# Mutating a minibinder against a four-helix bundle copper-binding protein

The target is a four-helix bundle copper-binding protein from Bacillales.

Target sequence: MHYAMAHHNQNNMDQQQMVNIIQDCEATCEYTKYCILEMDGSNHRKEQLRLLEDCADICTLTAKCIARCSNFSKSIASLCAQICDTCGNHCLQHPDELSQHCGRVCLQCAQACRYFAMSA

Starting binder sequence: SREERMAYLKTKNASDLSEPMVDELAMLVLGYIAVLQEENGVGDTGEAYYLRVKDGKLVLTVYNYKTKKDTEIVAKSVEELLEGIKEHVKQ

Computed backbone of the complex, before any changes:
Amino acid sequence: MHYAMAHHNQNNMDQQQMVNIIQDCEATCEYTKYCILEMDGSNHRKEQLRLLEDCADICTLTAKCIARCSNFSKSIASLCAQICDTCGNHCLQHPDELSQHCGRVCLQCAQACRYFAMSA
Amino acid sequence: SREERMAYLKTKNASDLSEPMVDELAMLVLGYIAVLQEENGVGDTGEAYYLRVKDGKLVLTVYNYKTKKDTEIVAKSVEELLEGIKEHVKQ
């Protein structure tokens, strides 16, 4: 059954990897929000915290819709890309490694969502 | 097909790629990495990838969730990028 894994990598890779990216982004945003709330000076991160919450929520919905082949998946992915771009770019404005990591994960997610939304 | 799209994109320099083409390439690169990892007996490495064009070059950020290691693969062309990815996976 090792052939099935190699074959899956070619035919289902983009969609499966895209869903994995979205789910990792959701989890990363949730963890980042938690960690920021535990930081001294978290009151300076209110916009970041709101974006992280919105990003995690849209990622959750997007992954669910893609998994069940919803007719709305492309529209939802387009919105997910916009929110993840905004959240990711905002996170990158903060110098801490936690925010930098989350920013890169969000931008990868946005890229995957744009590709999904634009594909036939 | 994905093979046809990759063959087409391999002819391109970074400056030739539109944003949708970069997004497409990024997804094709994920498949390419997965095949290379399987061929080299490398399991799930916990890596995230973000591909962009910066200063006329392709930049693939490779970030490892487990080790917190962050590296960049920089290339002027798609073909150069794929060679850099091969070297990365061999590590």

Every structure and every shift in binding described here is a computational prediction, unconfirmed by measurement.

## Design 1: D to G at position 23

D to G at position 23, when placed in the starting binder, shifts predicted binding sharply for the worse. The binder's D23, on its second helix, makes a hydrogen bond to target Q111 and a salt bridge with target R114. Glycine can make neither and tends to destabilize helices, which may be why no reliable bound arrangement emerges. The starting binder remains the running best.

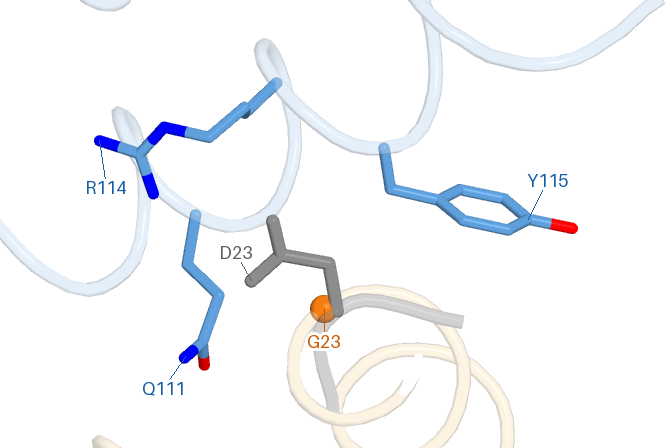
D to G at position 23, with the old side chain in gray, the new residue in orange and target Q111, R114 and Y115 in blue. These views use one predicted model apiece and draw its polar contacts as dashes; a bond that most other predictions lack is treated as absent in the text.

## Design 2: E to G at position 38

Grafting E to G at position 38 onto the running best leaves its predicted grip about unchanged. The binder's E38, farther along the second helix, only grazes target N9, so there is probably little to lose. Glycine makes no consistent contact, while the binder shifts and its L30 meets target I21. The mutation is not kept.

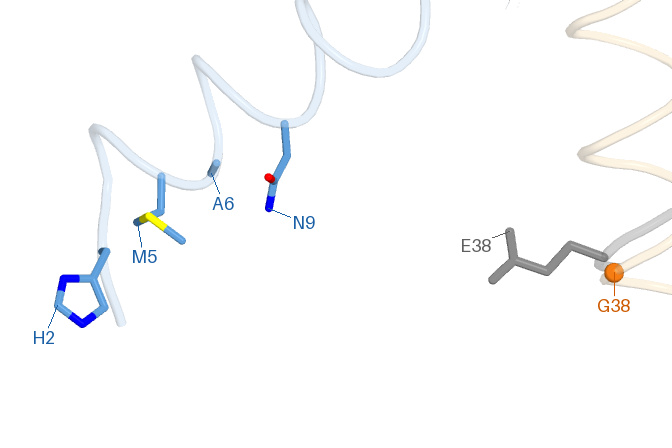
E to G at position 38, with target H2, M5, A6 and N9.

## Design 3: Y to A at position 65

Owing to Y to A at position 65, the modelled complex strengthens. The binder's Y65 sits in a loop and rests against target H101, which alanine hardly reaches. The binder repositions: its R2 gains a hydrogen bond to target Q17, and its D23 and Y63 settle against target Y115 and R104, respectively. Removing the ring may allow a better fit elsewhere. This becomes the running best.

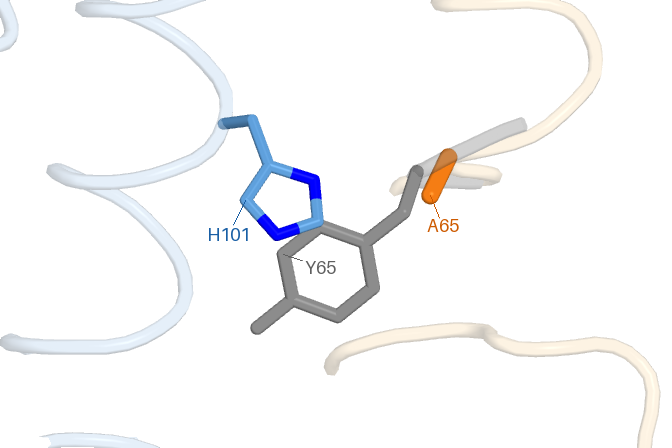
Y to A at position 65 beside target H101, with the old binder laid onto the new pose.

## Design 4: D to Y at position 23

Once D to Y at position 23 is introduced, the binder is predicted to hold about as tightly as before. Tyrosine gives up aspartate's hydrogen bond and salt bridge but lies against target R114, Y115 and M118, and binder P20 also reaches M118. The ring's broad surface may make up for the lost polar contacts. The running best keeps D23.

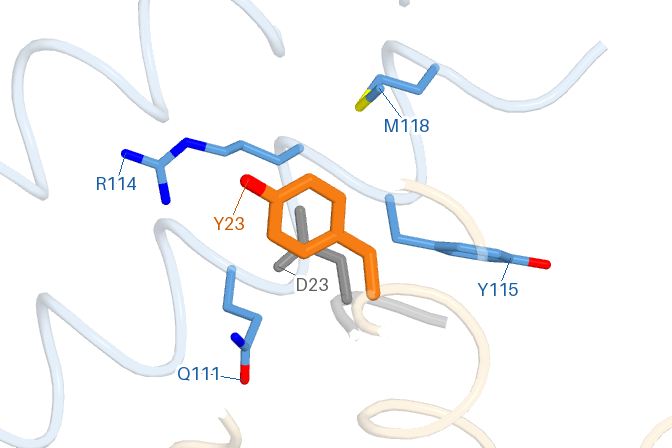
D to Y at position 23, with target Q111, R114, Y115 and M118.

## Design 5: V to R at position 22, D to S at position 23

With V to R at position 22 and D to S at position 23 in place, the binder is expected to bind far worse. No convincing complex is predicted. Binder V22 only brushes target Q111, and arginine adds bulk and charge there, while serine cannot form the salt bridge to target R114. Either mutation could be responsible, and both are dropped.

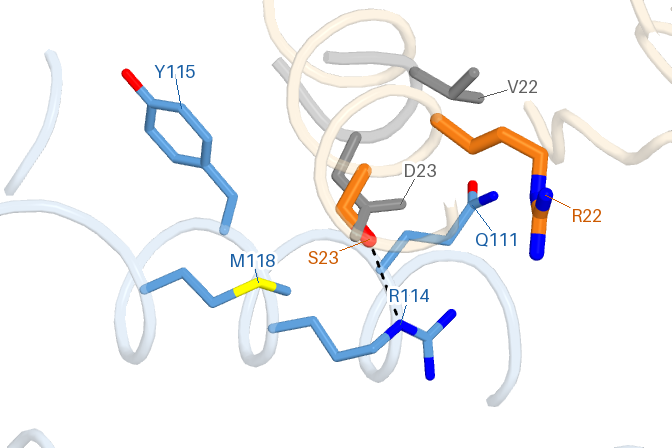
V to R at position 22 and D to S at position 23, with target Q111, R114, Y115 and M118.

## Design 6: V to N at position 22, Y to A at position 50

V to N at position 22 and Y to A at position 50, when placed in the running best, shift predicted binding very unfavorably. The binder's Y50, on its first strand, covers target L107 and Q111. Losing that ring could explain why the binder's placement becomes uncertain, but asparagine at 22 might also unsettle the second helix. Neither is kept.

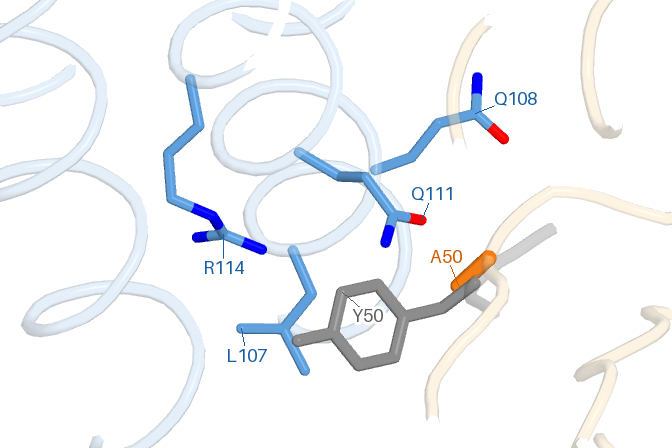
Y to A at position 50, with the variant laid onto the earlier pose beside target L107, Q108, Q111 and R114.

## Design 7: A to N at position 26

Grafting A to N at position 26 onto the running best greatly loosens its predicted grip. The binder's A26, on the second helix, tucks against target Q111. Asparagine keeps that contact and adds a hydrogen bond, and binder P20 gains target M118, so the contacts don't explain the loss. A larger polar side chain may be costly to accommodate here. A26 stays.

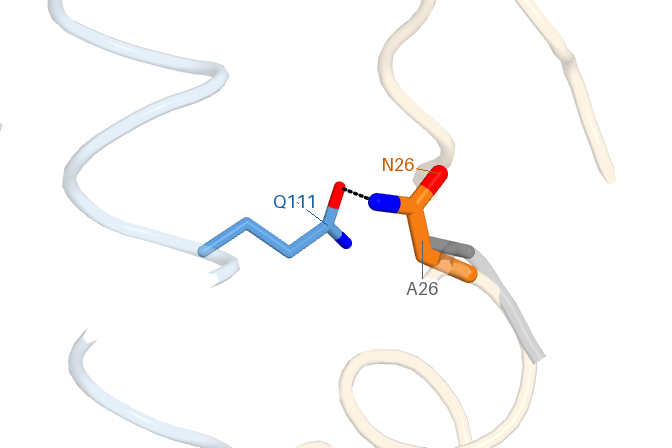
A to N at position 26, with target Q111.

## Design 8: Y to F at position 49, K to R at position 68

Owing to Y to F at position 49 and K to R at position 68, the modelled complex weakens. Binder residue 49 bonds to target Q108 through its backbone, which phenylalanine preserves. On the third strand, binder K68 leans on target E97, whereas arginine only skims it. Binder D23 and Y63 also lose their packing with target Y115 and R104, respectively. The mutations' effects can't be separated, and both are discarded.

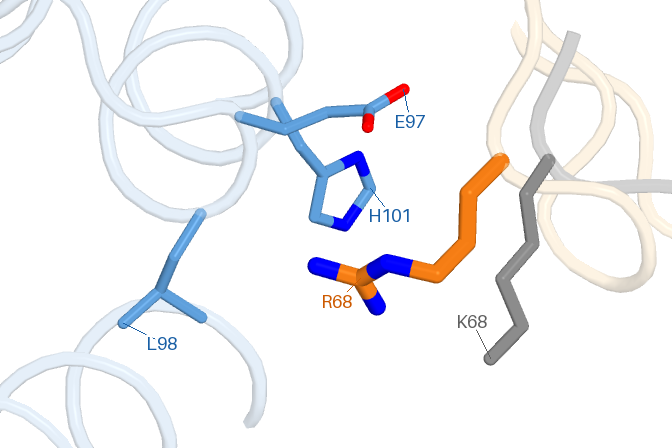
K to R at position 68 near target E97, L98 and H101, with the old binder laid onto the new pose.

## Design 9: D to I at position 23

Once D to I at position 23 is introduced, the design is predicted to be a much weaker binder. Isoleucine trades aspartate's polar bonds for contact with target R114, Y115 and M118, and binder R2 loses its hydrogen bond to target Q17. Tyrosine reaches the same residues without penalty, so the missing salt bridge can't be the whole story. Perhaps a branched side chain compensates less well than a flat ring. D23 stays.

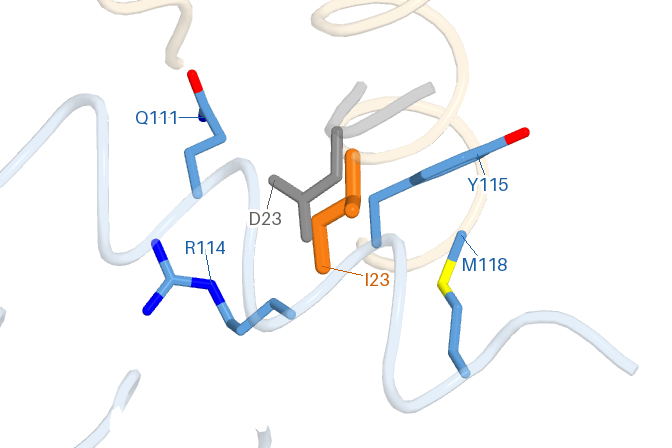
D to I at position 23, with target Q111, R114, Y115 and M118.

## Design 10: L to A at position 30, Y to R at position 63

With L to A at position 30 and Y to R at position 63 in place, the binder is expected to bind worse. Binder position 30, on the second helix, makes only glancing contact either way. On the second strand, binder Y63 lies against target H101 and R104; arginine hydrogen-bonds to H101 but leaves R104, possibly through charge repulsion. Elsewhere, packing is gained at target M18 and R104 and lost at E97, Q111 and Y115. Neither mutation carries forward.

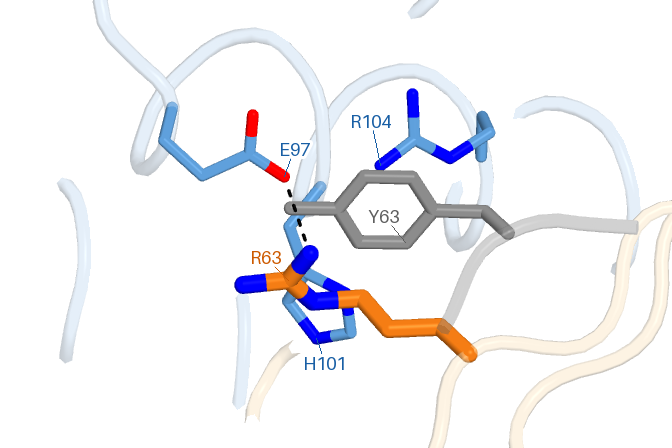
Y to R at position 63, with target E97, H101 and R104.

## Design 11: M to Q at position 27, A to Y at position 65

M to Q at position 27 and A to Y at position 65, when placed in the running best, shift predicted binding favorably. On the second helix, glutamine keeps methionine's contacts with target A112 and Y115 but lets go of Q17 and I21. The restored binder Y65 touches target H101 and V105 and hydrogen-bonds to target D24, while binder P20 meets target M118. This new running best differs from the start only at 27, suggesting that glutamine helps in this setting.

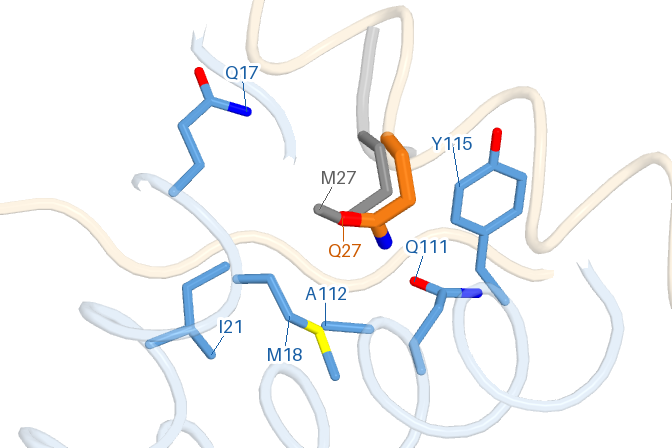
M to Q at position 27, with target Q17, I21, A112 and Y115 among the residues drawn.

## Design 12: D to E at position 23, Y to N at position 50

Grafting D to E at position 23 and Y to N at position 50 onto the running best severely loosens its predicted grip. No dependable docking remains. Glutamate keeps the charge that pairs with target R114 but lengthens its reach, and asparagine removes the ring covering target L107 and Q111. Either could disturb the fit, and both are dropped.

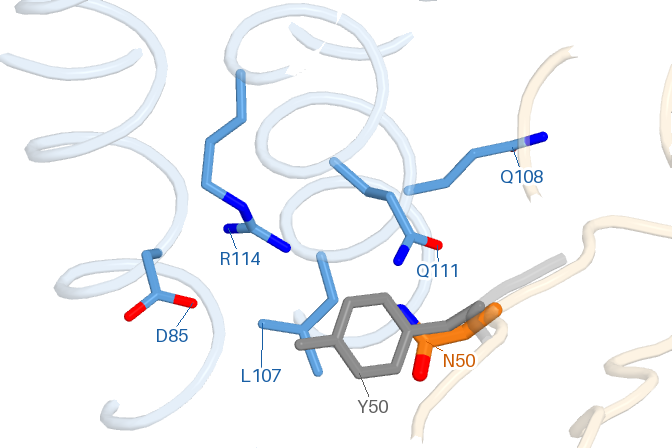
Y to N at position 50, with the variant laid onto the earlier pose beside target D85, L107, Q108, Q111 and R114.

## Design 13: Y to N at position 65

Owing to Y to N at position 65, the modelled complex strengthens. Asparagine stays against target H101 while giving up target D24 and V105, and binder Y49 regains its backbone hydrogen bond to target Q108. As in design 3, a smaller loop residue may help the rest of the binder seat itself. This is now the running best.

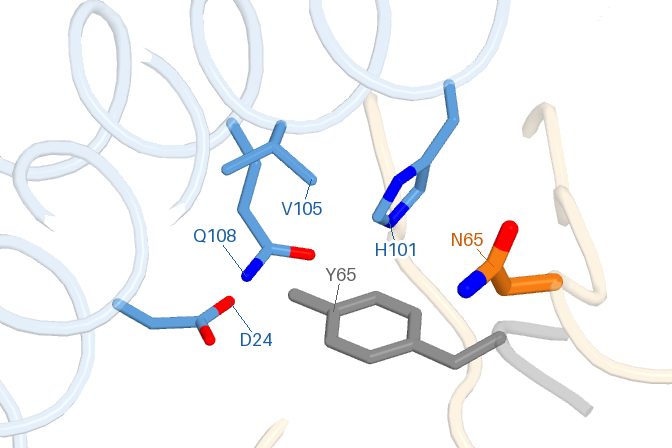
Y to N at position 65, with target D24, H101, V105 and Q108.

## Design 14: Y to H at position 63

Once Y to H at position 63 is introduced, predicted binding is neither clearly tighter nor weaker. Histidine still offers a ring to target H101 and R104 and adds a hydrogen bond to H101. Binder K68 and D70 gain packing nearby, but binder Q27 loses the hydrogen bonds it now makes to target Q17, and binder A48 leaves target R104. These changes seem to cancel, and Y63 stays.

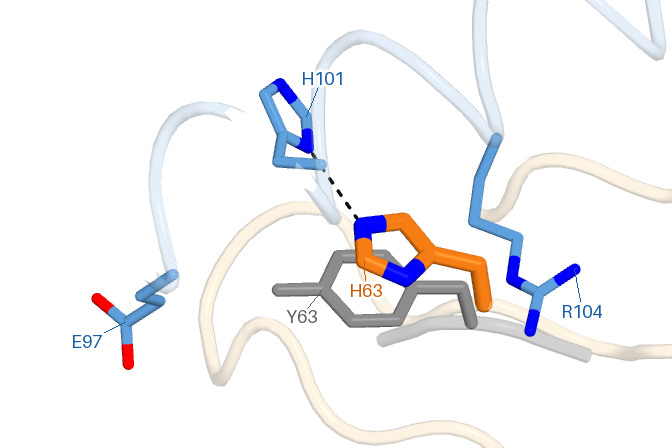
Y to H at position 63, with target E97, H101 and R104.

## Design 15: Q to M at position 27

With Q to M at position 27 in place, the binder is expected to bind far worse. Both residues touch target A112 and Y115, but methionine replaces hydrogen bonding to target Q17 with packing against Q17 and I21. Binder R2 gains target Q10, while binder Y50 loses a hydrogen bond to target R114. The lost polar contacts may outweigh the added packing, and the mutation is set aside.

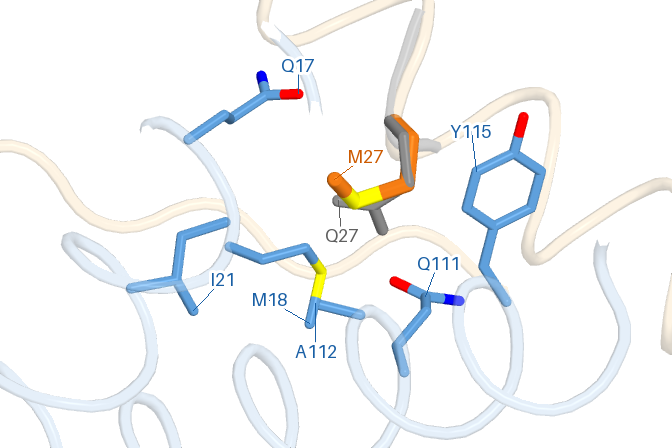
Q to M at position 27, with target Q17, M18, I21, Q111, A112 and Y115.

## Design 16: A to N at position 26, Q to V at position 27

A to N at position 26 and Q to V at position 27, when placed in the running best, shift predicted binding steeply downward. The binder has no trustworthy placement. Asparagine at 26, facing target Q111, is already costly alone in design 7. Valine may add to that, since its side chain cannot hydrogen-bond to target Q17 and suits helices poorly. Neither is kept.

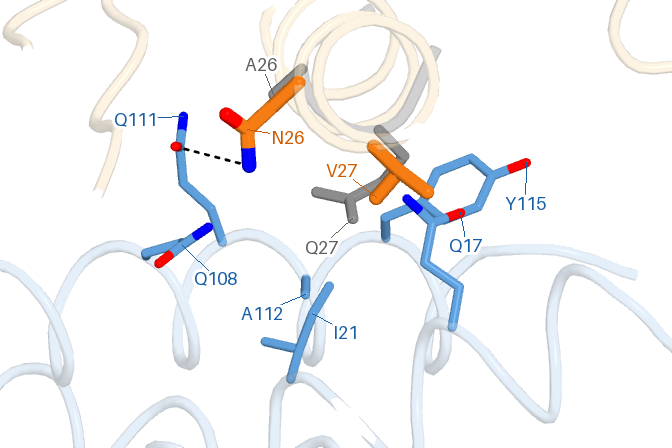
A to N at position 26 and Q to V at position 27, with target Q17, I21, Q108, Q111, A112 and Y115.

## Design 17: Q to M at position 27, D to E at position 70

Grafting Q to M at position 27 and D to E at position 70 onto the running best improves its predicted grip. Binder M27 packs as in design 15 but retains the backbone hydrogen bond to target Q17, although binder L30 loses contact with Q17. On the third strand, binder E70 keeps aspartate's salt bridge to target R104.

Only E70 separates this design from design 15, so it makes the difference alongside methionine. The contacts don't clearly show why, though a longer side chain may reach R104 with less strain. Both mutations enter the running best.

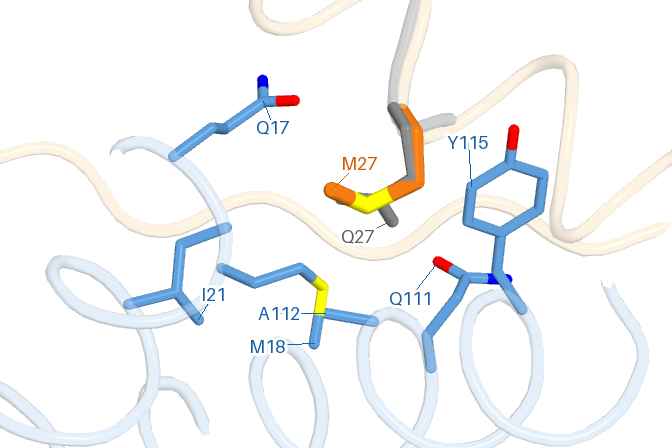
Q to M at position 27, shown among target Q17, M18, I21, Q111, A112 and Y115.

## Design 18: D to E at position 23, Y to N at position 50

Owing to D to E at position 23 and Y to N at position 50, the modelled complex weakens greatly. Binder E23 preserves aspartate's bonds to target Q111 and R114 and also reaches M118. Binder N50 hydrogen-bonds to target R104, abandoning tyrosine's packing with target L107 and Q111 and its hydrogen bond to R114. That points toward the lost tyrosine, although neither mutation is tested alone. Both are rejected.

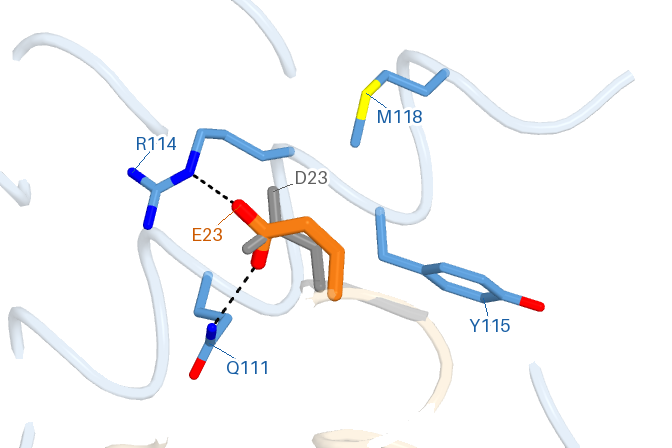
D to E at position 23, with target Q111, R114, Y115 and M118.

## The final design

The best overall is design 17, predicted to bind far better than the start. Its net mutations are Y to N at position 65 and D to E at position 70.

Final binder sequence: SREERMAYLKTKNASDLSEPMVDELAMLVLGYIAVLQEENGVGDTGEAYYLRVKDGKLVLTVYNNKTKKETEIVAKSVEELLEGIKEHVKQ

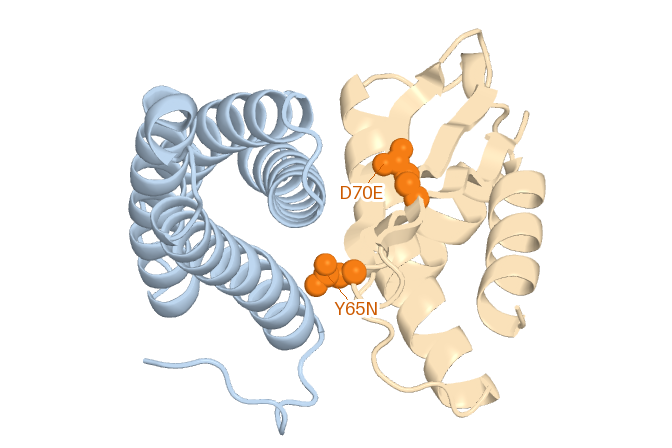
The whole final complex, with the target in pale blue, the binder in pale orange and the side chains that differ from the start as orange spheres.

## What this target wants from a binder

The predictions favor a helix and a strand gathered around target Q111. On the binder, that means a small alanine at 26, an aspartate at 23 pairing with target R114, and a tyrosine at 50 covering target L107. Tyrosine is also tolerated at 23. Binder positions 49 and 51 add backbone hydrogen bonds to target Q108 and Q111, and binder R2 engages target D14 and Q17.

Near target H101 and R104, the predictions favor a ring at binder position 63, either tyrosine or histidine, and something smaller than tyrosine at 65. Binder position 27, facing target Q17, A112 and Y115, depends on context: glutamine is preferred with aspartate at 70, while methionine does well with glutamate there.

They disfavor glycine or isoleucine at binder position 23 and asparagine at 26. Every design that replaces binder Y50 also fares far worse, though always with a second mutation. An extra hydrogen bond is not enough reason to make a change, since several designs gain one with no gain in predicted binding.